Target, a DUF385 domain-containing protein: MEIQDGTCRAVLVTTGRKSGKEHAVKIRVVIHKGKFYFSRRNPDSDWLKNALCNPNVMIEYQGNIIAGTALLVNDQELCKKISQLKYSDKRSEESRIVLEVNPCE

Starting binder, a nanobody (VHH): QVQLVETGGGLVQPGGSLRLSCTASGYSFGYGIDNWVRQAPGKGLEWLSGISVIFGWIYYVDSVKGRFTISRDNAKNTLYLQMNSLQPDDTAVYFCARQMLSPRTRRIFDYWGQGTQVTVSS

Predicted starting complex, target first:
């Protein structure tokens, strides 16, 4: 399956930082230049904290499970671009925490 | 060791229906996607449909959408494929396959059944 740029629904699967067990969340993803971007206003989200603790994550995308490596985006221009791709309203200008997941390969 | 066993194949006339079942045993709980895949005579594998184990999200290839229905009975650990309006080009060996969470870079089904033959004769 080819990864195509756009915004769609996905499942992000992280490893629970306390339990060590799978933590799956339904979440909207932005795909940009073949990479997966997940954004959140609230830094206390379990999936974000899990991914920062263990960057080996999985994504259910269009009926497939894709392994990837997560990192926090520090490039503010990229964070802004991701918000603009995700939202068409005022939320496109709001400050958000962005997690980049690079598919393994 | 995981085993997947398909049943419900057989011979049907065009326009007919069949319900395939796939019962799984011998594996641990984990996030995954259950799938139906078929192989027509002399052809490659064709993915048909998938259902995610936890959230129940359902996916179909366009060619079977509206005719085939995937479902799962979690209590029986059984995957189903209801096939309606069957035509001769649906003739194939039908496999169930499970994709588990793993650090892999491409789509790979971790477990496969032995397959069940479906023949639609005109």
């Amino acid at each position: 399956m080819e990864i195509q740029d756009g915004t769609c629904r996905a499942v992000l699967v992280t490893t629970g930082r306390k339990s060590g067990k799978e933590h799956a969340v339904k979440i909207r993803v932005v795909i940009h230049k073949g990479k997966f971007y997940f954004s959140r206003r609230n830094p206390d989200s379990d999936w974000l904290k899990n991914a920062l603790c263990n960057p080996n994550v999985m994504i259910e995308y269009q009926g497939n499970i894709i392994a990837g490596t997560a990192l926090l985006v520090n490039d503010q221009e990229l964070c802004k671009k991701i918000s603009q791709l995700k939202y068409s309203d005022k939320r496109s200008e709001e400050s958000r925490i962005v997690l980049e997941v690079n598919p393994c390969e | 060791q995981v085993q997947l066993v398909e049943t419900g194949g057989g011979l049907v006339q065009p326009g007919g229906s069949l319900r395939l079942s796939c019962t799984a045993s011998g594996y641990s709980f984990g996030y995954g996607i259950d799938n139906w895949v078929r192989q027509a005579p002399g052809k490659g594998l064709e993915w048909l449909s998938g259902i995610s184990v936890i959230f129940g999200w359902i996916y179909y290839v366009d060619s079977v959408k509206g005719r085939f229905t995937i479902s799962r009975d979690n209590a029986k650990n059984t995957l189903y494929l209801q096939m309606n309006s069957l035509q001769p080009d649906d003739t194939a060996v039908y496999f169930c396959a499970r994709q588990m969470l793993s650090p892999r870079t491409r789509r790979i089904f971790d477990y496969w059944g032995q397959g069940t033959q479906v023949t639609v004769s005109s």

The site lay mostly on the target's β-strands. Target residues V11, V13, A24 and I65 offered nonpolar surface beside the acidic E60, and a short loop at Q62 and G63 led into N64. All three binder CDRs reached this area. Numbering runs sequentially along each chain and follows no antibody scheme. Every structure and binding effect here was computed, and none was measured.

## Step 1: Y59→I

Y59→I, in CDR2, greatly weakened predicted binding relative to the start, which served as the first working design. The tyrosine had hydrogen-bonded to target E60 and rested against E60, Q62 and G63. The variant could not be placed reliably, but isoleucine's shorter reach and lack of a hydroxyl probably explained the loss.

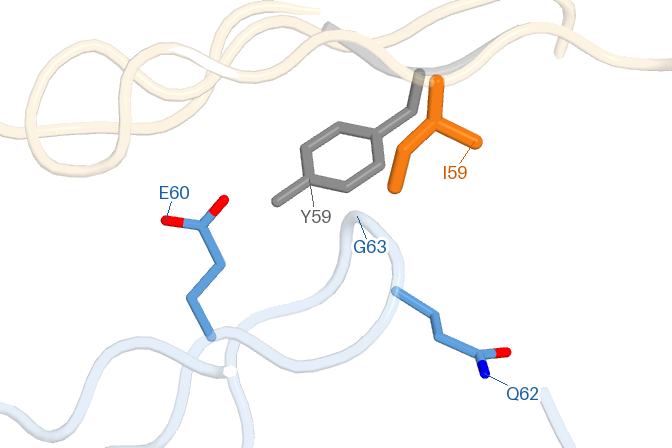
Y59→I laid onto the earlier pose, with the old side chain gray, the new one orange, and target E60, Q62 and G63 blue. Dashes in these pictures mark polar contacts in a single prediction; the text follows the consensus of the predictions, so the two can differ.

## Step 2: Y59→W

Against the target, the Y59→W variant was predicted to perform worse than the working design. Its binding geometry was uncertain. Tryptophan cost less than isoleucine, suggesting that an aromatic ring helped here but could not replace tyrosine's hydroxyl bond to target E60.

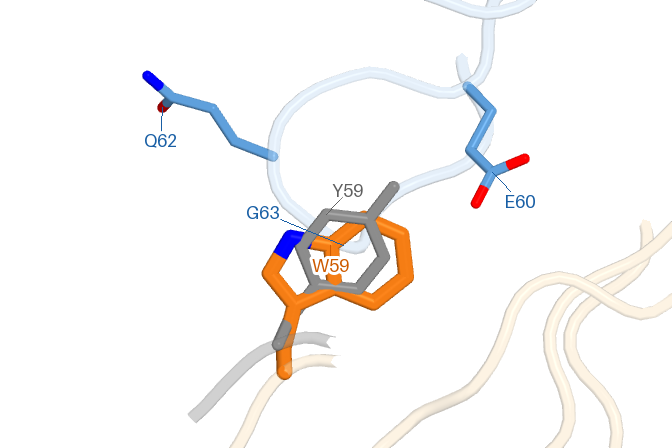
Y59→W beside target E60, Q62 and G63.

## Step 3: F55→L

The modelled interaction suffered with F55→L. In CDR2, the phenylalanine had covered target V11, A24, V25 and K26. No dependable structure emerged for leucine, which was still hydrophobic but presumably covered less of this patch than a flat ring.

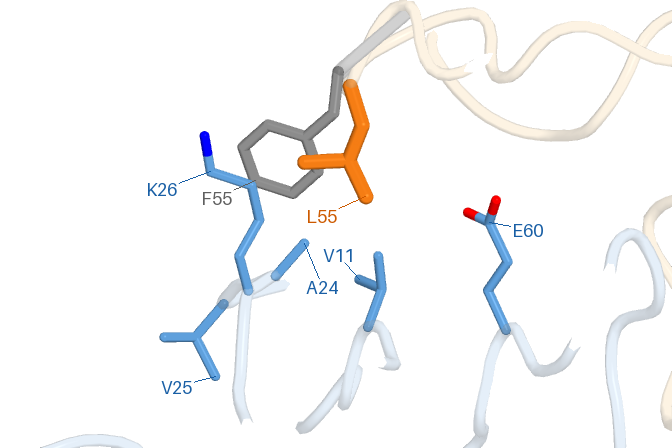
F55→L laid onto the earlier pose, with target V11, A24, V25 and K26.

## Step 4: S52→N

S52→N weakened computed binding. The small CDR2 serine had only grazed target E60. Asparagine may have crowded that spot, although its placement was too uncertain to tell.

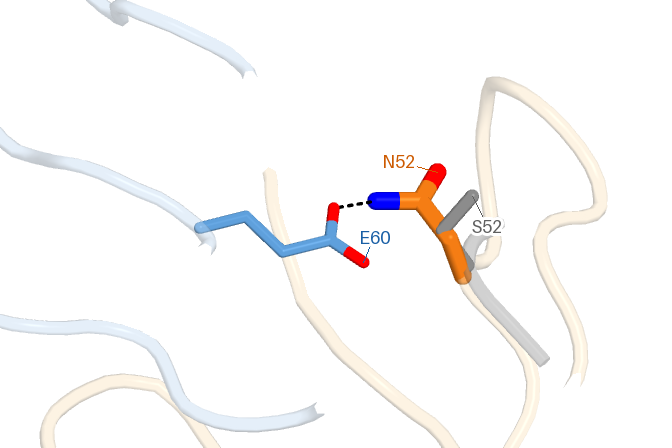
S52→N beside target E60.

## Step 5: F55→P

The F55→P variant fared worse than the working design in the prediction, and had no settled pose. Proline removed the ring that had lain across target V11 and A24 through K26, and its restricted backbone may also have distorted CDR2.

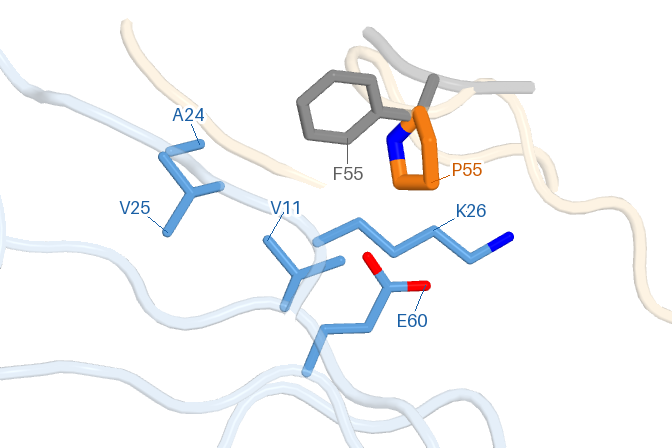
F55→P with target V11, A24, V25 and K26.

## Step 6: Y31→R

The predicted interaction suffered with Y31→R. This CDR1 tyrosine had nestled against target V11, V13, E60 and I65, hydrogen-bonding to E60 and making a backbone hydrogen bond with E22. Arginine could in principle pair with a glutamate, but no reliable arrangement appeared. A flexible, charged chain probably suited the nonpolar surroundings poorly.

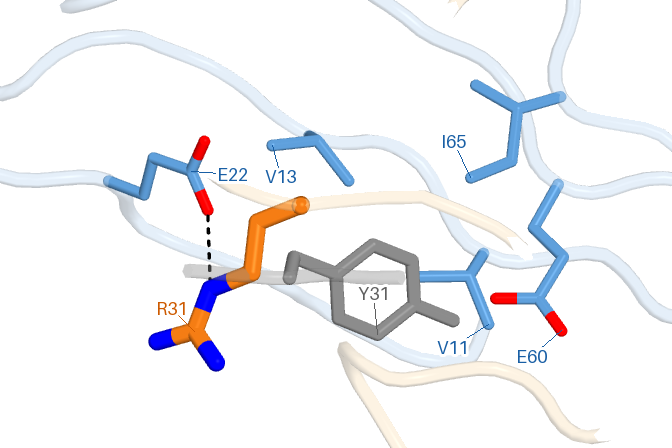
Y31→R among target V11, V13, E22, E60 and I65.

## Step 7: F55→Y

F55→Y reduced predicted binding and left the pose in doubt. The swap added only a hydroxyl, which may have been awkward to accommodate against target V11, A24 and V25. Together with leucine and proline, it suggested a need for a ring both aromatic and nonpolar.

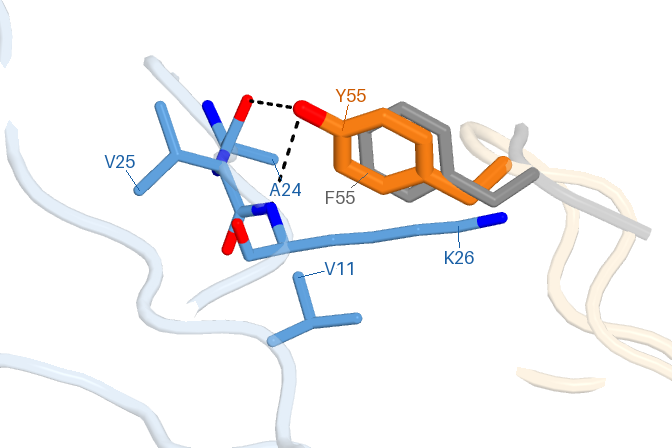
F55→Y with target V11, A24, V25 and K26.

## Step 8: Q99→K

The Q99→K variant was computed to bind less well than the working design. In CDR3, glutamine had hydrogen-bonded to target N64 and leaned on I65. Lysine's contacts were unresolved. An amide both donates and accepts hydrogen bonds, so a charged group that only donates may have been a poorer partner.

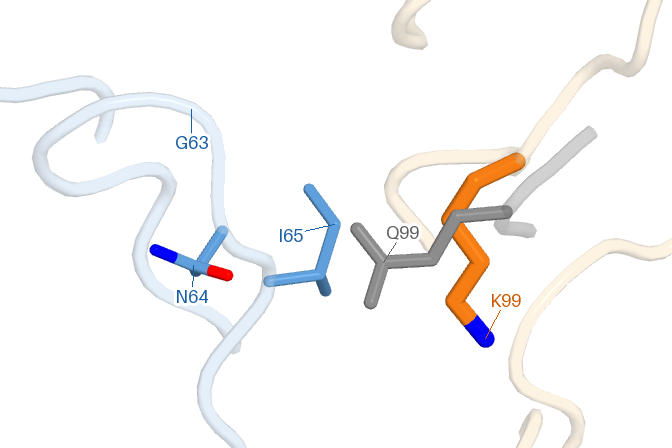
Q99→K beside target G63, N64 and I65.

## Step 9: N35→L

The modelled interaction suffered with N35→L, in CDR1. The asparagine had made no consistent contact with the target, and the variant had no trustworthy pose, so contacts did not explain this loss.

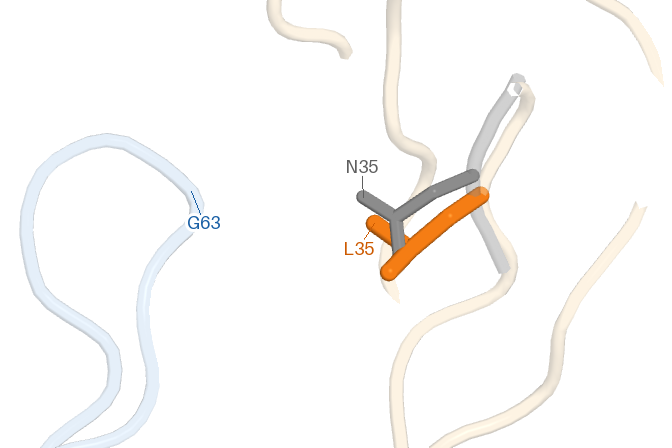
N35→L shown with target G63.

## Step 10: I33→Y

I33→Y sharply weakened predicted binding. The CDR1 isoleucine had fitted against target E60, G63, N64 and I65. The variant could not be positioned with confidence, and a likely reason was that the long ring did not fit the same space.

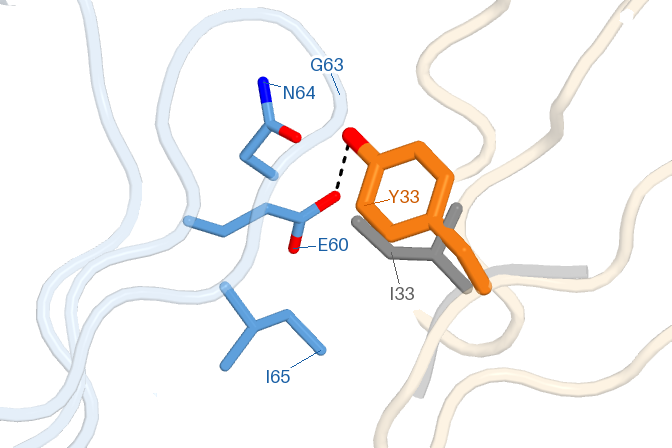
I33→Y among target E60, G63, N64 and I65.

## Step 11: R107→D

Against the target, the R107→D variant was expected to perform worse than the working design. The CDR3 arginine had hydrogen-bonded to the backbone of target G63. Aspartate's position was unclear, but a short, negative side chain was unlikely to preserve that bond. The starting sequence remained the working design.

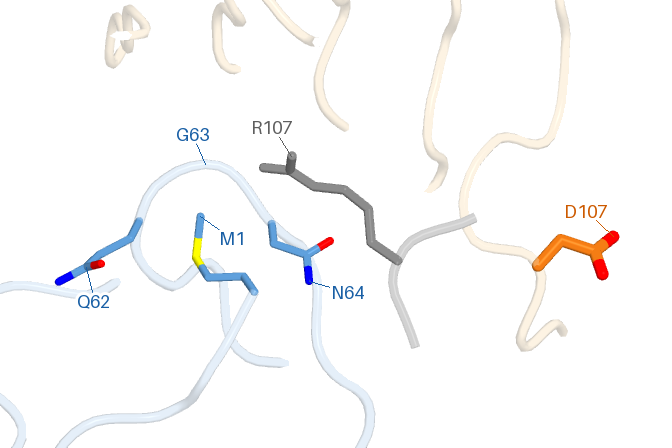
R107→D laid onto the earlier pose, with target M1, Q62, G63 and N64.

## Step 12: T105→Y

The predicted interaction benefited from T105→Y, and this variant became the working design. The CDR3 threonine had had no lasting contact with the target. Tyrosine lay against target M1 and I3, and its backbone hydrogen-bonded to that of M1. Binder L101 also gained contact with target A67. The larger side chain appeared to extend the interface onto nonpolar residues at the target's N-terminus.

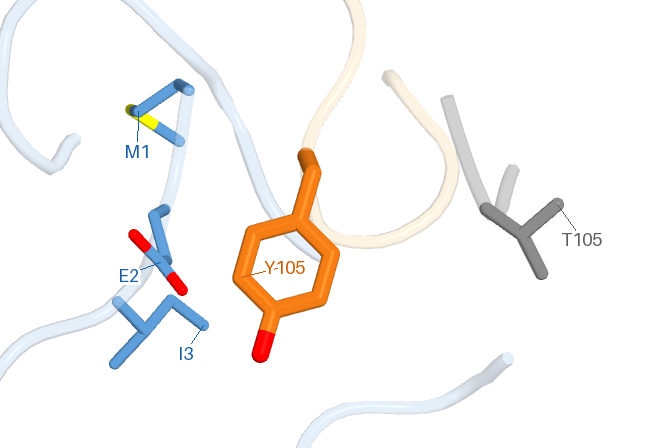
T105→Y with target M1, E2 and I3, the old binder laid onto the new pose.

## Step 13: R104→Y

R104→Y weakened the computed binding of the new working design and was dropped. The CDR3 arginine had rested against target E105. No clear pose emerged with tyrosine, but losing a positive charge beside that glutamate was a plausible cause.

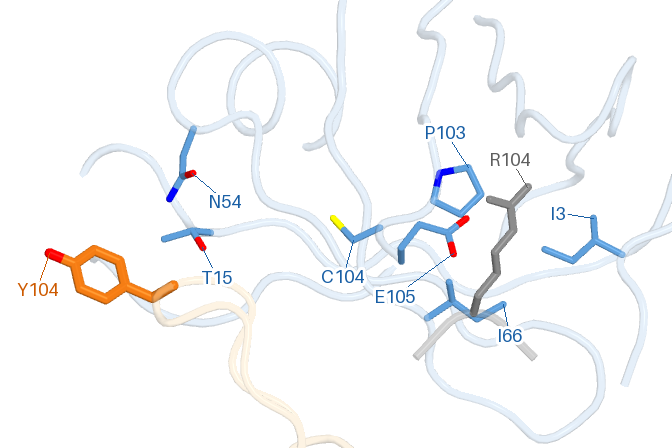
R104→Y laid onto the earlier pose, with target residues including I3, P103, C104 and E105.

## Step 14: L101→R

The L101→R variant was predicted to outperform the working design, and the swap was kept alongside T105→Y. Leucine had sat against target M58 and A67, whereas arginine only brushed M58, I65 and A67. Elsewhere in CDR3, binder Q99 exchanged a hydrogen bond to the backbone of target G63 for one to N64, its partner at the start. Binder Y105 lost its packing against target M1. These mixed changes did not clearly account for the gain.

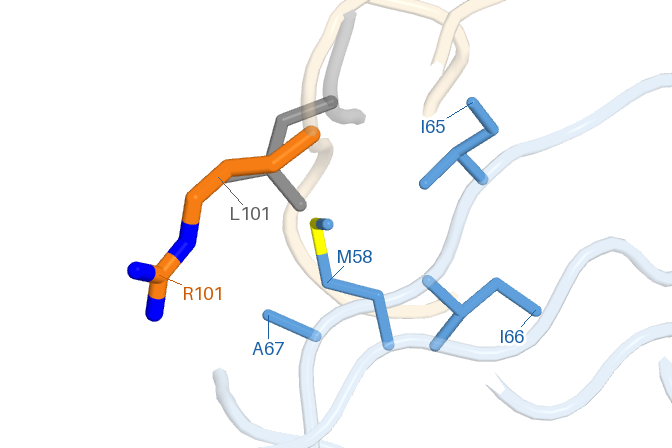
L101→R beside target M58, I65, I66 and A67.

## Step 15: Q99→R

The modelled interaction suffered badly with Q99→R. By now the glutamine fitted against target N64 and I65, hydrogen-bonding to N64 and to the I65 backbone. Arginine yielded no reliable placement. Like lysine, it was probably too long to reproduce the amide's bonds.

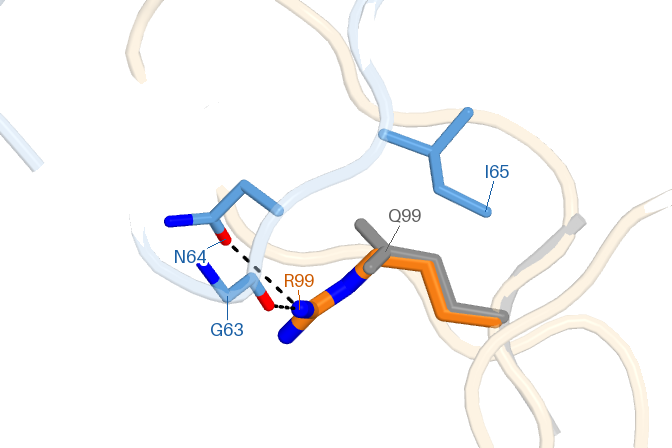
Q99→R beside target G63, N64 and I65.

## Step 16: Q99→Y

Q99→Y greatly weakened predicted binding. Tyrosine still touched target I65 and made a hydrogen bond to the G63 backbone, but the bonds to N64 and the I65 backbone were gone. Because a neutral replacement also lost ground, glutamine's size and bonding geometry seemed to matter beyond its lack of charge.

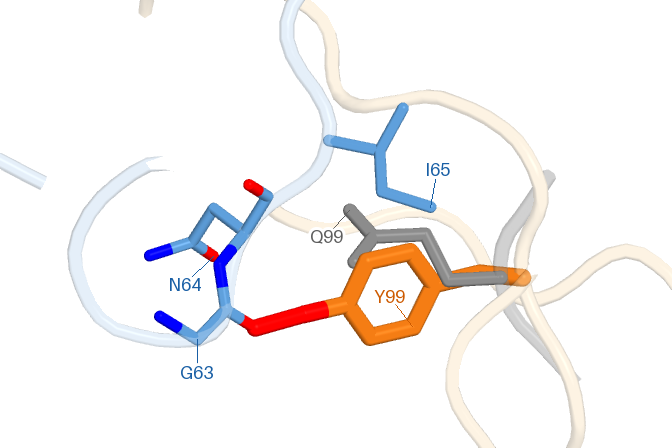
Q99→Y beside target G63, N64 and I65.

## Step 17: G32→Y

The G32→Y variant was computed to perform better than the working design and replaced it. Both glycine and tyrosine made only glancing contact with target I65, so contacts left the gain unexplained. One possibility was that replacing a flexible glycine steadied CDR1 between binder Y31 and I33.

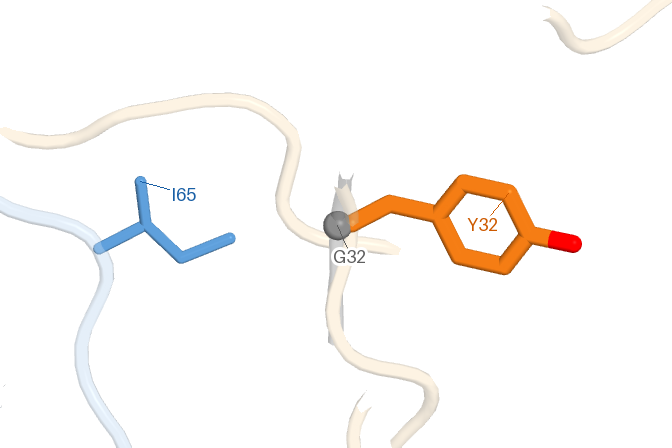
G32→Y beside target I65.

## Step 18: S52→Y

The predicted interaction suffered severely with S52→Y, and serine was retained. In the working design, it now hydrogen-bonded to target E60. The variant's geometry was uncertain, but the losses with both asparagine and tyrosine suggested room for only a small side chain.

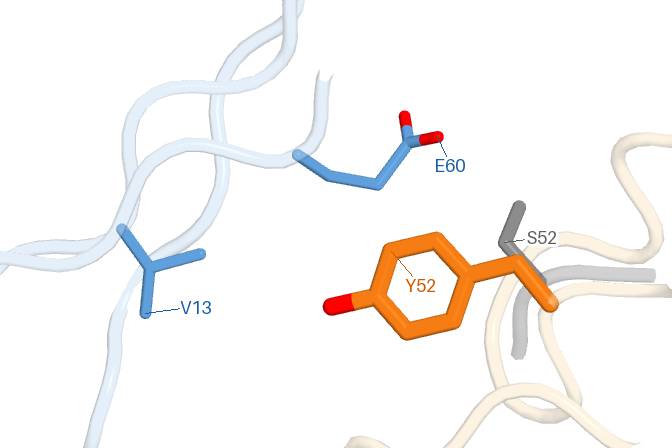
S52→Y with target V13 and E60.

## The resulting design

The best design in the series carried G32→Y/L101→R/T105→Y and ranked far above the start in predicted binding. Its interface was modelled with moderate confidence.

Final sequence: QVQLVETGGGLVQPGGSLRLSCTASGYSFGYYIDNWVRQAPGKGLEWLSGISVIFGWIYYVDSVKGRFTISRDNAKNTLYLQMNSLQPDDTAVYFCARQMRSPRYRRIFDYWGQGTQVTVSS

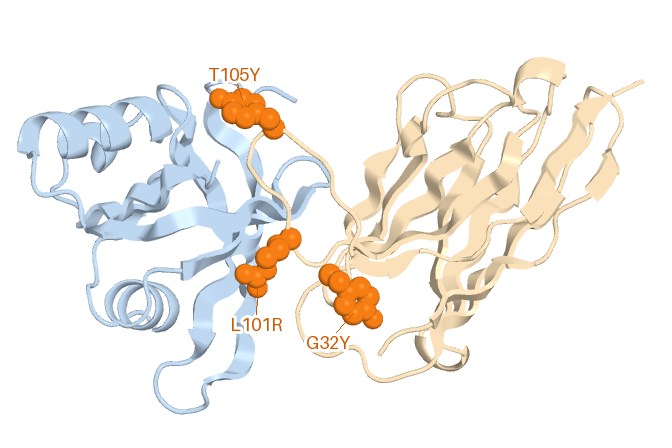
The whole final complex, with the target pale blue, the binder pale orange, and side chains that differ from the start as orange spheres.

## What the target wants from a binder

The predictions favored three binder hydroxyls, from Y31, S52 and Y59, bonded to target E60. Around them, they favored a compact hydrophobic residue at binder I33 and a nonpolar aromatic ring at F55. Binder W57, never varied, covered target R9, A10, V11 and K26.

In CDR3, they favored glutamine at 99 for target N64 and I65, arginine at 107 for the backbone of target G63, and arginine at 104, which formed a salt bridge with target E105 in the final model. Backbone hydrogen bonds also joined binder S102 to target I65 and A67, binder R104 to target C104, and binder Y105 to target M1.

The predicted gains came at binder positions with few or no initial contacts: tyrosine at 32 and 105, and arginine at 101. The swaps most strongly disfavored were bulky residues at binder positions 33, 52 and 99 and loss of the ring at 59. The predictions also argued against replacing binder Y31 with arginine, N35 with leucine, or F55 with leucine, proline or tyrosine, and against giving up the arginines at 104 and 107.